The target is a ubiquitin-like domain-containing protein from Hypocreales, possibly a single domain of it.

Target sequence: MADVDDAHISVRFKHGIHTIYLFVDALAPFSNVTAELIELLTERYPRGLTTSIAPPKTTVISSDSQLAFGALNAPNDPSAGWKKLKVGNGESTPTKLGLKNNSLIAFTVVDDEDDEPEFEVEWPKEDEELYEQ

Starting minibinder sequence: PTEIEIQIEEIIEELSYLIYVKGFSVLRLFLILQENIKNFSIKERKMALRKFQEMVDEYRASR

Here is the predicted structure of the unmutated complex.
Amino acid sequence: MADVDDAHISVRFKHGIHTIYLFVDALAPFSNVTAELIELLTERYPRGLTTSIAPPKTTVISSDSQLAFGALNAPNDPSAGWKKLKVGNGESTPTKLGLKNNSLIAFTVVDDEDDEPEFEVEWPKEDEELYEQ
Amino acid sequence: PTEIEIQIEEIIEELSYLIYVKGFSVLRLFLILQENIKNFSIKERKMALRKFQEMVDEYRASR
């Protein structure tokens, strides 16, 4: 089968001032997505992500970091906040979690998967156009 | 460089023009990129998104 298939989707991952773009298999376990994201973050952002400019805050991601993910409570309305995605032990797929092509997903580092994450996203004006599915 | 790598570089240069000169949003560039690479292999599409990420980071650092 050719590498190009309909099961892959692009996802926009948000943390602080950053948007990270991944092309992921929507039918594979979400743990694959997490691994791919961590690999990119450790390679591209070895000094960490800028979580906030004022006050300055940096979040360092390492190969053993645990991540939590969130989706907007209301599509196209960031002011309504984020709801934690129930990724479980990574067995759920992006499709089962409701992700679609161009989905907007917040992420952050947590000490424990069961912790209640606080998603910190700052919206640069040049990428404020929200995508309607 | 391969034919596909050259095509990706040309696409990224066009997107760079659109954001620096025409003031397109990053989201709009992302959608344009996806249309331009929709027939690429999975590996090639991942490569394109990686280079897109680099261009966006450079743009933001220059502001």

All structures here are computer models, and the effects on binding are predicted from them rather than measured.

The first candidate carries Lys46Ile, in the binder's third helix, and predicted affinity falls sharply. Lys46 lies against the target's Phe23 and forms a salt bridge with its Glu36. With isoleucine, the binder cannot be placed reliably on the target. Lysine probably suits this site because it combines a long, nonpolar stem with a charged tip.

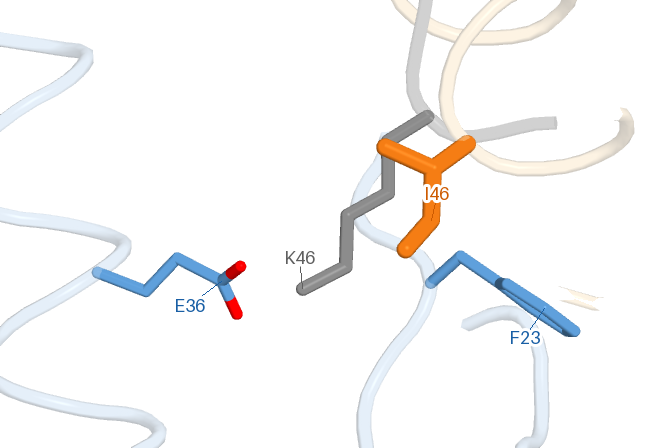
Lys46Ile near the target's Phe23 and Glu36, with the old side chain in gray, the new one in orange and target residues in blue. These views use one predicted model apiece and draw its polar contacts as dashes; some don't hold up in repeat predictions, and the text doesn't count them.

Gln53Ile, in the same helix, is predicted to impair binding severely. The glutamine hydrogen-bonds to the target's backbone at Thr19 and Tyr21 and to Tyr45, while resting against Ile20 and Tyr21. An isoleucine side chain cannot make hydrogen bonds, which may be why no dependable complex emerges.

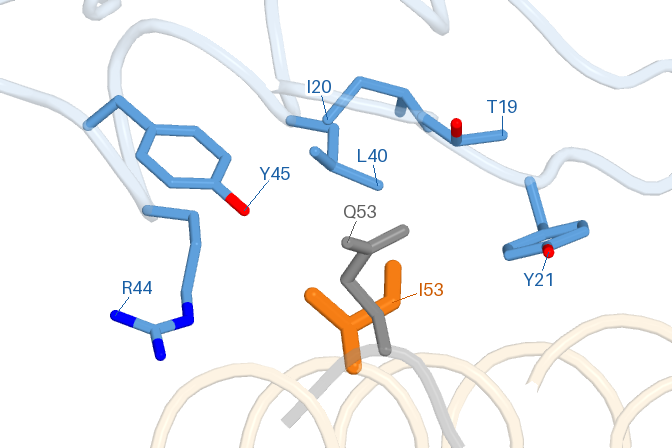
Gln53Ile with target residues Thr19, Ile20, Tyr21 and Tyr45.

Ser41Ala, in the loop before the third helix, leaves predicted affinity essentially unchanged. Neither serine nor alanine touches the target consistently. Elsewhere, the binder's Ser25 loses its hydrogen bond and packing with the target's Glu129, at no apparent cost. The starting sequence remains the working design.

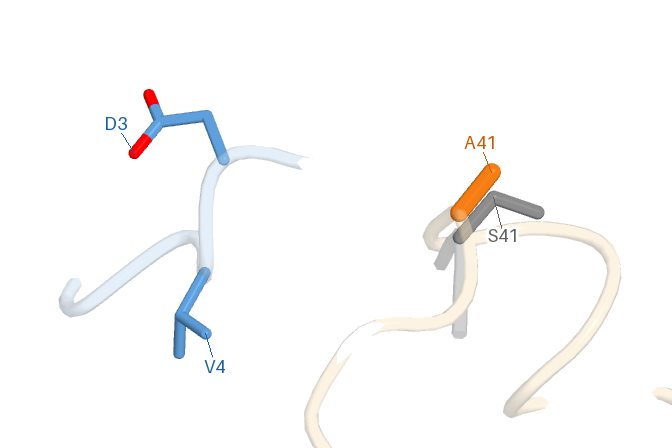
Ser41Ala with the target's Asp3 and Val4.

Val26Ile and Ser41Thr together are predicted to improve binding, and both enter the working design. In the binder's second helix, Val26 packs against the target's Asp127, whereas the larger isoleucine only grazes Tyr21, Glu126 and Asp127. Thr41, like serine, has no lasting contact. The binder's Ile42 gains packing with the target's Asp6, and Ser25 loses packing with Glu129. These small shifts do not explain the gain, and neither mutation can be credited alone.

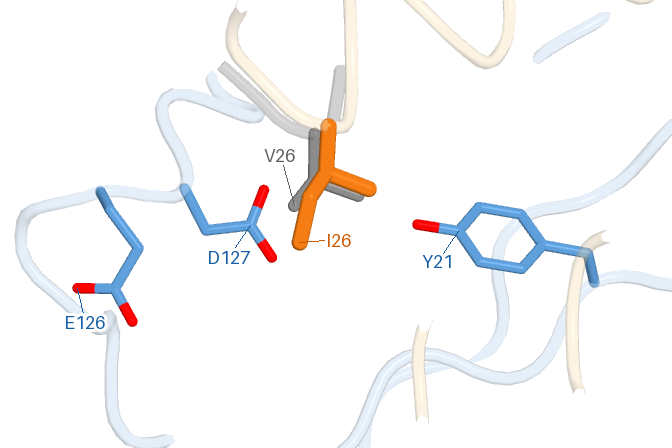
Val26Ile with the target's Tyr21, Glu126 and Asp127.

With Arg50Phe, predicted affinity drops steeply. Arg50 reaches from the third helix to a target helix, lying along Leu40 and forming a salt bridge with Glu43. Phenylalanine gives up both interactions and leans on the target's Arg44 instead. A rigid, uncharged ring seems a poor substitute for a flexible side chain that can serve both nonpolar and acidic neighbours.

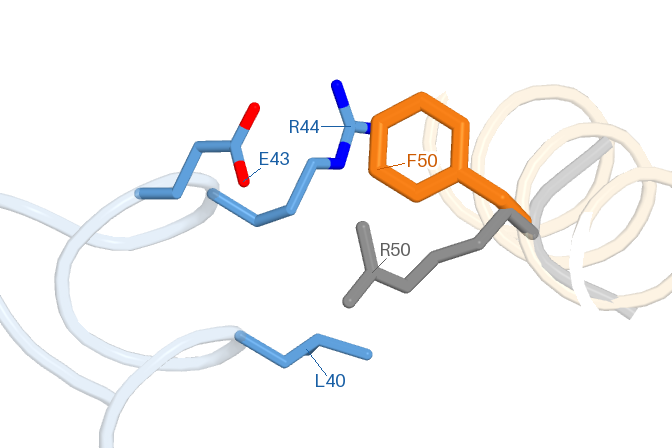
Arg50Phe with the target's Leu40, Glu43 and Arg44.

The next candidate combines Lys46Phe and Asp57Glu in the third helix, and predicted binding is greatly impaired. Phenylalanine removes the charge that pairs with the target's Glu36. Glutamate keeps the charge of Asp57 but lengthens a side chain that forms a salt bridge with the target's Arg44 and both hydrogen-bonds to and packs against Tyr45. The binder's placement becomes uncertain. The earlier result with Lys46Ile makes position 46 a suspect, but either mutation could be responsible.

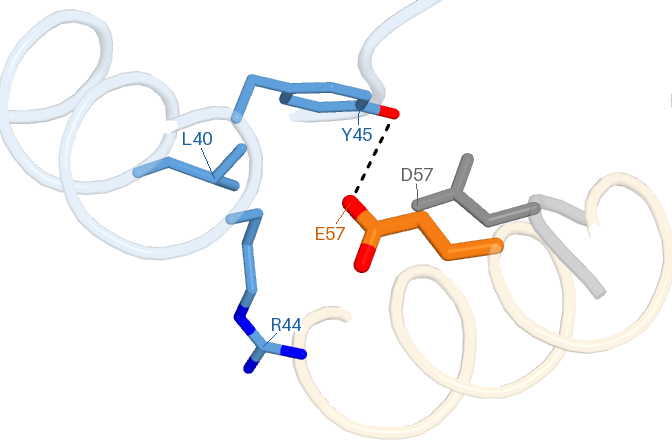
Asp57Glu with the target's Leu40, Arg44 and Tyr45.

Phe52Leu also brings a large fall in predicted affinity. Phe52, in the third helix, rests against Tyr21 on a target strand. Leucine is still hydrophobic, yet the model finds no convincing bound arrangement. The size and flat shape of the phenyl ring probably matter, either for meeting the tyrosine or for supporting the binder's own fold.

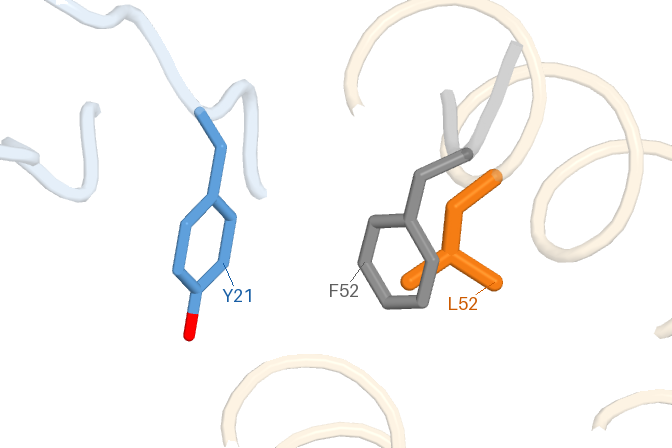
Phe52Leu with the target's Tyr21.

Pairing Phe52Tyr with Glu54Arg is predicted to weaken binding drastically, and again no trustworthy complex results. Tyrosine adds a hydroxyl to the ring facing the target's Tyr21. Glu54 packs against the target's Arg44 and forms a salt bridge with it, so arginine here replaces opposite charges with like ones. Either an ill-fitting hydroxyl or charge repulsion could contribute, and this candidate cannot separate them.

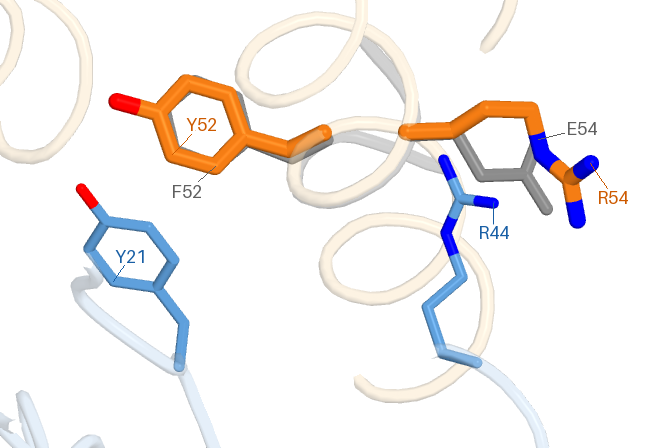
Phe52Tyr and Glu54Arg with the target's Tyr21 and Arg44.

Predicted affinity holds steady with Arg45Lys, which is not adopted. In the third helix, Arg45 packs against the target's Phe23 and forms a salt bridge with Asp6. Lysine keeps only the packing, suggesting that this salt bridge is dispensable. Meanwhile, the binder's Gln34 trades its hydrogen bond to the target's Ser10 for one to Asn101, and Phe30 loses contact with Asn102.

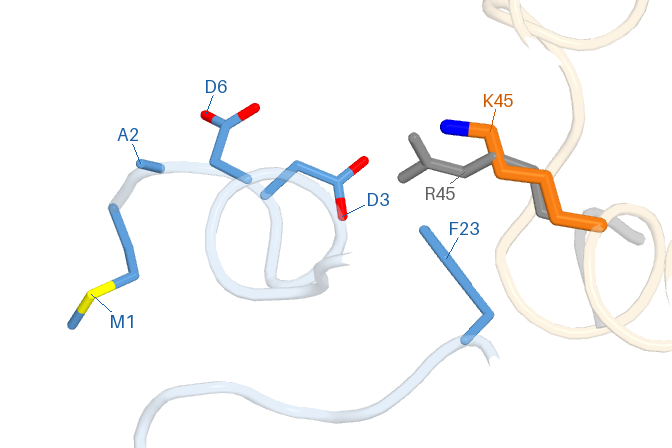
Arg45Lys with target residues including Asp3, Asp6 and Phe23.

Gln34Met with Lys38Arg is predicted to impair binding. From the second helix, Gln34 hydrogen-bonds to the target's Ser10 and Asn102, while methionine loses these bonds and settles against Phe23. Position 38, in a binder loop, makes no regular contact as either lysine or arginine. The lost hydrogen bonds are the likelier cause, although neither mutation is tested alone.

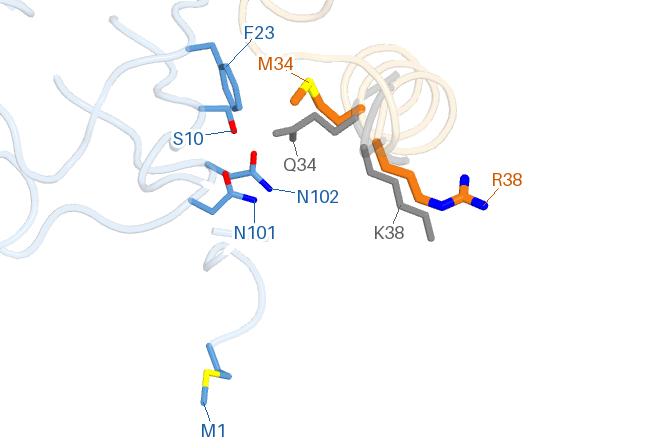
Gln34Met and Lys38Arg with target residues including Ser10, Phe23 and Asn102.

Predicted affinity rises with Arg60Lys, which joins the working design. Near the end of the third helix, Arg60 hydrogen-bonds to the backbone of the target's Ile17 and forms a salt bridge with Asp127. Lysine keeps the backbone bond but not the salt bridge, and the binder's Ile42 loses its packing with the target's Asp6. The smaller charged group may fit better beside Ile17, but the contacts themselves do not account for the improvement.

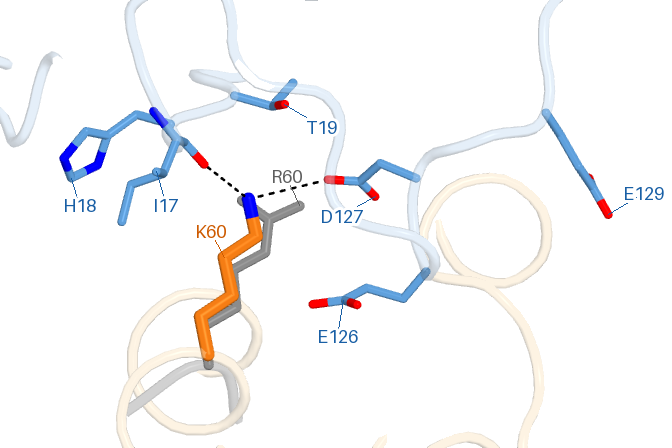
Arg60Lys with target residues including Ile17, Glu126 and Asp127.

Asp57Tyr is predicted to impair binding heavily, leaving no reliable picture of the complex. The small aspartate offers a negative charge to the target's Arg44 and a hydrogen-bond acceptor to Tyr45. Tyrosine is neutral and much bulkier, so it probably both forfeits the salt bridge and crowds the site.

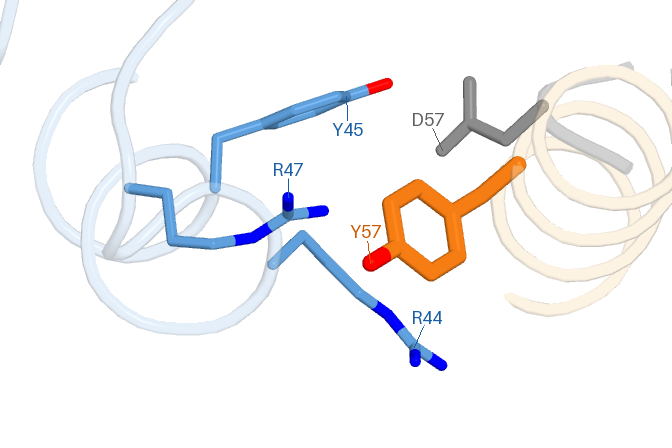
Asp57Tyr with the target's Arg44, Tyr45 and Arg47.

When Ser25Phe and Leu27Arg are introduced together, predicted affinity falls. Ser25, in the loop before the second helix, only brushes the target's Glu126 and Glu129, and phenylalanine does no more than brush Glu126. Leu27 packs against the target's Arg12, Glu129 and Tyr131, whereas arginine retains only Arg12, bringing like charges together. The binder's Phe30 also loses the target's Asn102, while Gln34 gains a hydrogen bond to Asn101. Poorer packing and repulsion at position 27 are plausible causes, but Ser25Phe may share the cost.

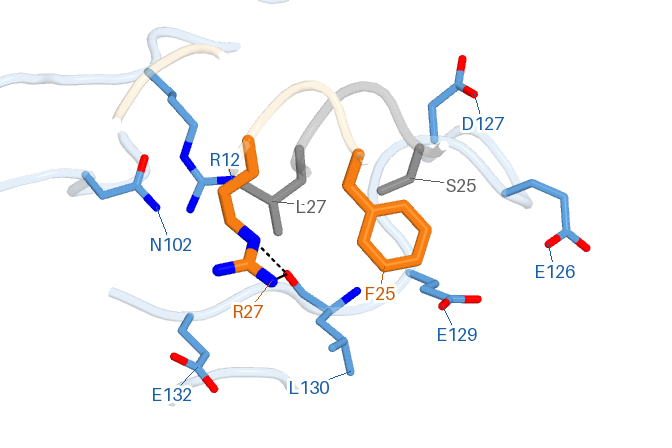
Ser25Phe and Leu27Arg with target residues including Arg12, Glu126 and Glu129.

A candidate with Phe30Ile and Gln34Phe, both in the second helix, shows a large fall in predicted affinity. Phe30 spans the target's Ser10, Arg12, Tyr21 and Asn102, but isoleucine reaches only Tyr21. Phe34 packs against Ser10 and Phe23 in place of the glutamine's hydrogen bonds. The binder's Leu49, Gln53 and Val56 gain packing on the target's Tyr21, while Lys60 loses its bond to Ile17. The extra packing apparently cannot make up for the lost ring and polar contacts, though each mutation's share is unknown.

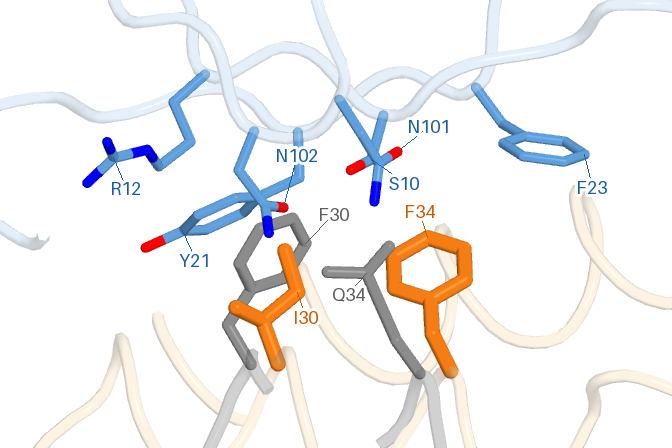
Phe30Ile and Gln34Phe with target residues including Ser10, Arg12, Tyr21 and Phe23.

Leu49Phe is predicted to improve binding and is carried into the working design. From the third helix, leucine touches only the target's Phe23, but phenylalanine extends across Ser10, Tyr21, Leu22 and Phe23. The binder's Lys46 also gains a hydrogen bond to the backbone of Phe23, and Val56 meets Tyr21, although Phe30 loses Asn102. The larger ring seems to fill space over the target's strands that leucine leaves open.

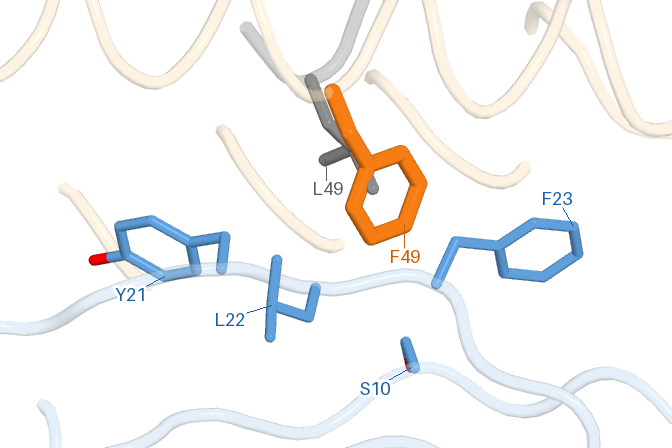
Leu49Phe with the target's Ser10, Tyr21, Leu22 and Phe23.

Glu54Lys with Arg63Gln makes little difference to predicted affinity, so neither is kept. Lys54 hardly meets the target's Arg44, the glutamate's salt-bridge partner. At the binder's C-terminus, Gln63 drops the arginine's salt bridges to the target's Glu126 and Asp127. Even the bridge between the binder's Arg50 and the target's Glu43 disappears. These charge pairs may contribute little, unless the changes offset one another. In hindsight, charge reversal at position 54 need not explain the earlier loss with Phe52Tyr and Glu54Arg, and Arg50 may offer more than its salt bridge.

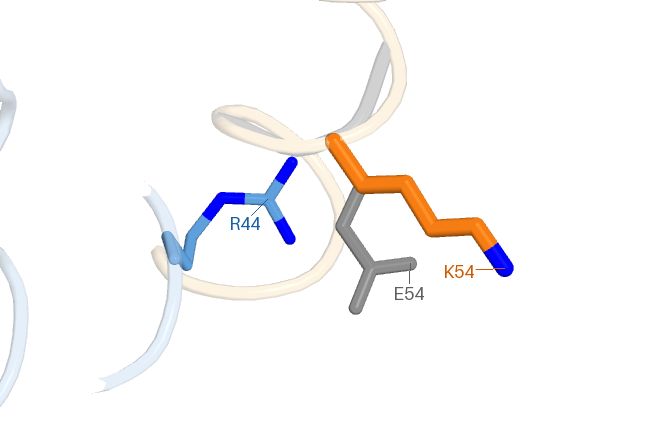
Glu54Lys with the target's Arg44.

Asp57Lys sends predicted affinity sharply down. Lysine still packs against the target's Tyr45 but loses the hydrogen bond to it and the salt bridge to Arg44. The binder's Gln53 also loses its bond to the target's Thr19 backbone, and Val56 leaves Tyr21. New contacts from the binder's Ile26, Gln34 and Arg50 to the target's Tyr21, Asn101 and Glu39, respectively, do not compensate. Taken with the tyrosine and glutamate candidates, this suggests that position 57 needs a side chain both short and acidic.

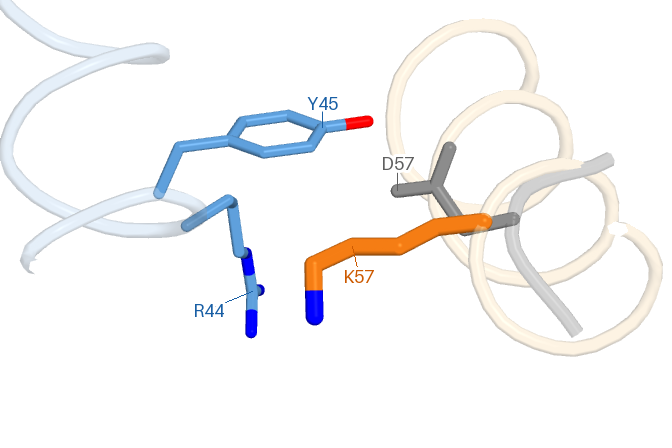
Asp57Lys with the target's Arg44 and Tyr45.

Phe49Gln is predicted to impair binding, and phenylalanine stays. Glutamine hydrogen-bonds to the target's Ser10 and still touches Phe23, but no longer covers Tyr21 and Leu22. The binder's Gln34 switches from the target's Ser10 to Asn101, Lys46 loses its backbone bond to Phe23, and Arg63 loses its salt bridge to Glu126. Since phenylalanine outperforms both leucine and glutamine, broad nonpolar coverage appears to be what this site rewards.

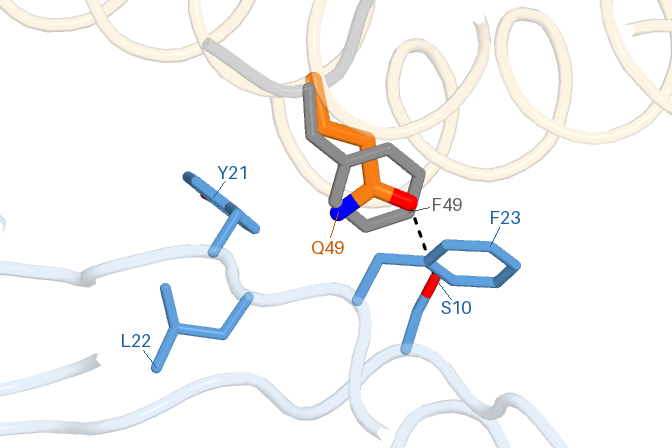
Phe49Gln with the target's Ser10, Tyr21, Leu22 and Phe23.

The best design overall carries Val26Ile, Ser41Thr, Leu49Phe and Arg60Lys, and its predicted affinity is far above that of the starting design, with a confidently modelled interface.

Final sequence: PTEIEIQIEEIIEELSYLIYVKGFSILRLFLILQENIKNFTIKERKMAFRKFQEMVDEYKASR

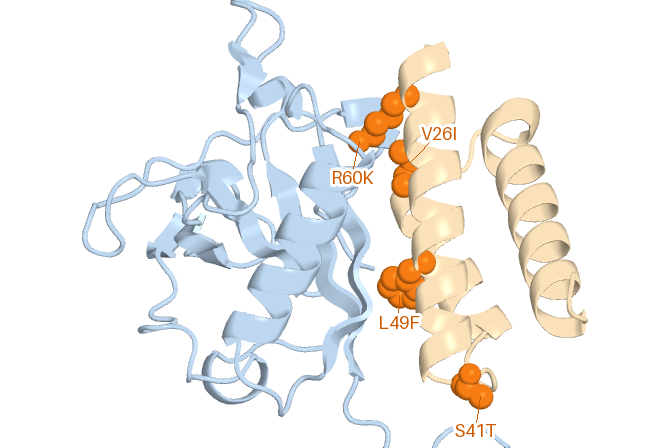
The final complex, with the target in pale blue, the binder in pale orange and the side chains that differ from the start as orange spheres.

For this target, the predictions favor aromatic packing over the strands that carry Ser10, Tyr21 and Phe23. On the binder, that means phenylalanine at positions 49 and 52, and probably at 30. Around these rings they favor well-placed polar groups: Gln53 for the target's backbone at Thr19 and Tyr21, a short acidic Asp57 for Arg44 and Tyr45, and the long basic Lys46 and Arg50 to lie along Phe23 and Leu40 and reach Glu36 and Glu43. Lysine is preferred to arginine at binder position 60, beside the target's Ile17 backbone. Paired mutations give more tentative support to the binder's Gln34 and Leu27, and to Ile26 together with Thr41.

The predictions are more tolerant of lost salt bridges from binder positions 45, 54 and 63. They argue against replacing the polar anchors at 46, 50 and 53 with hydrophobic residues, putting bulk or positive charge at 57, and giving up the phenyl ring at 49 or 52.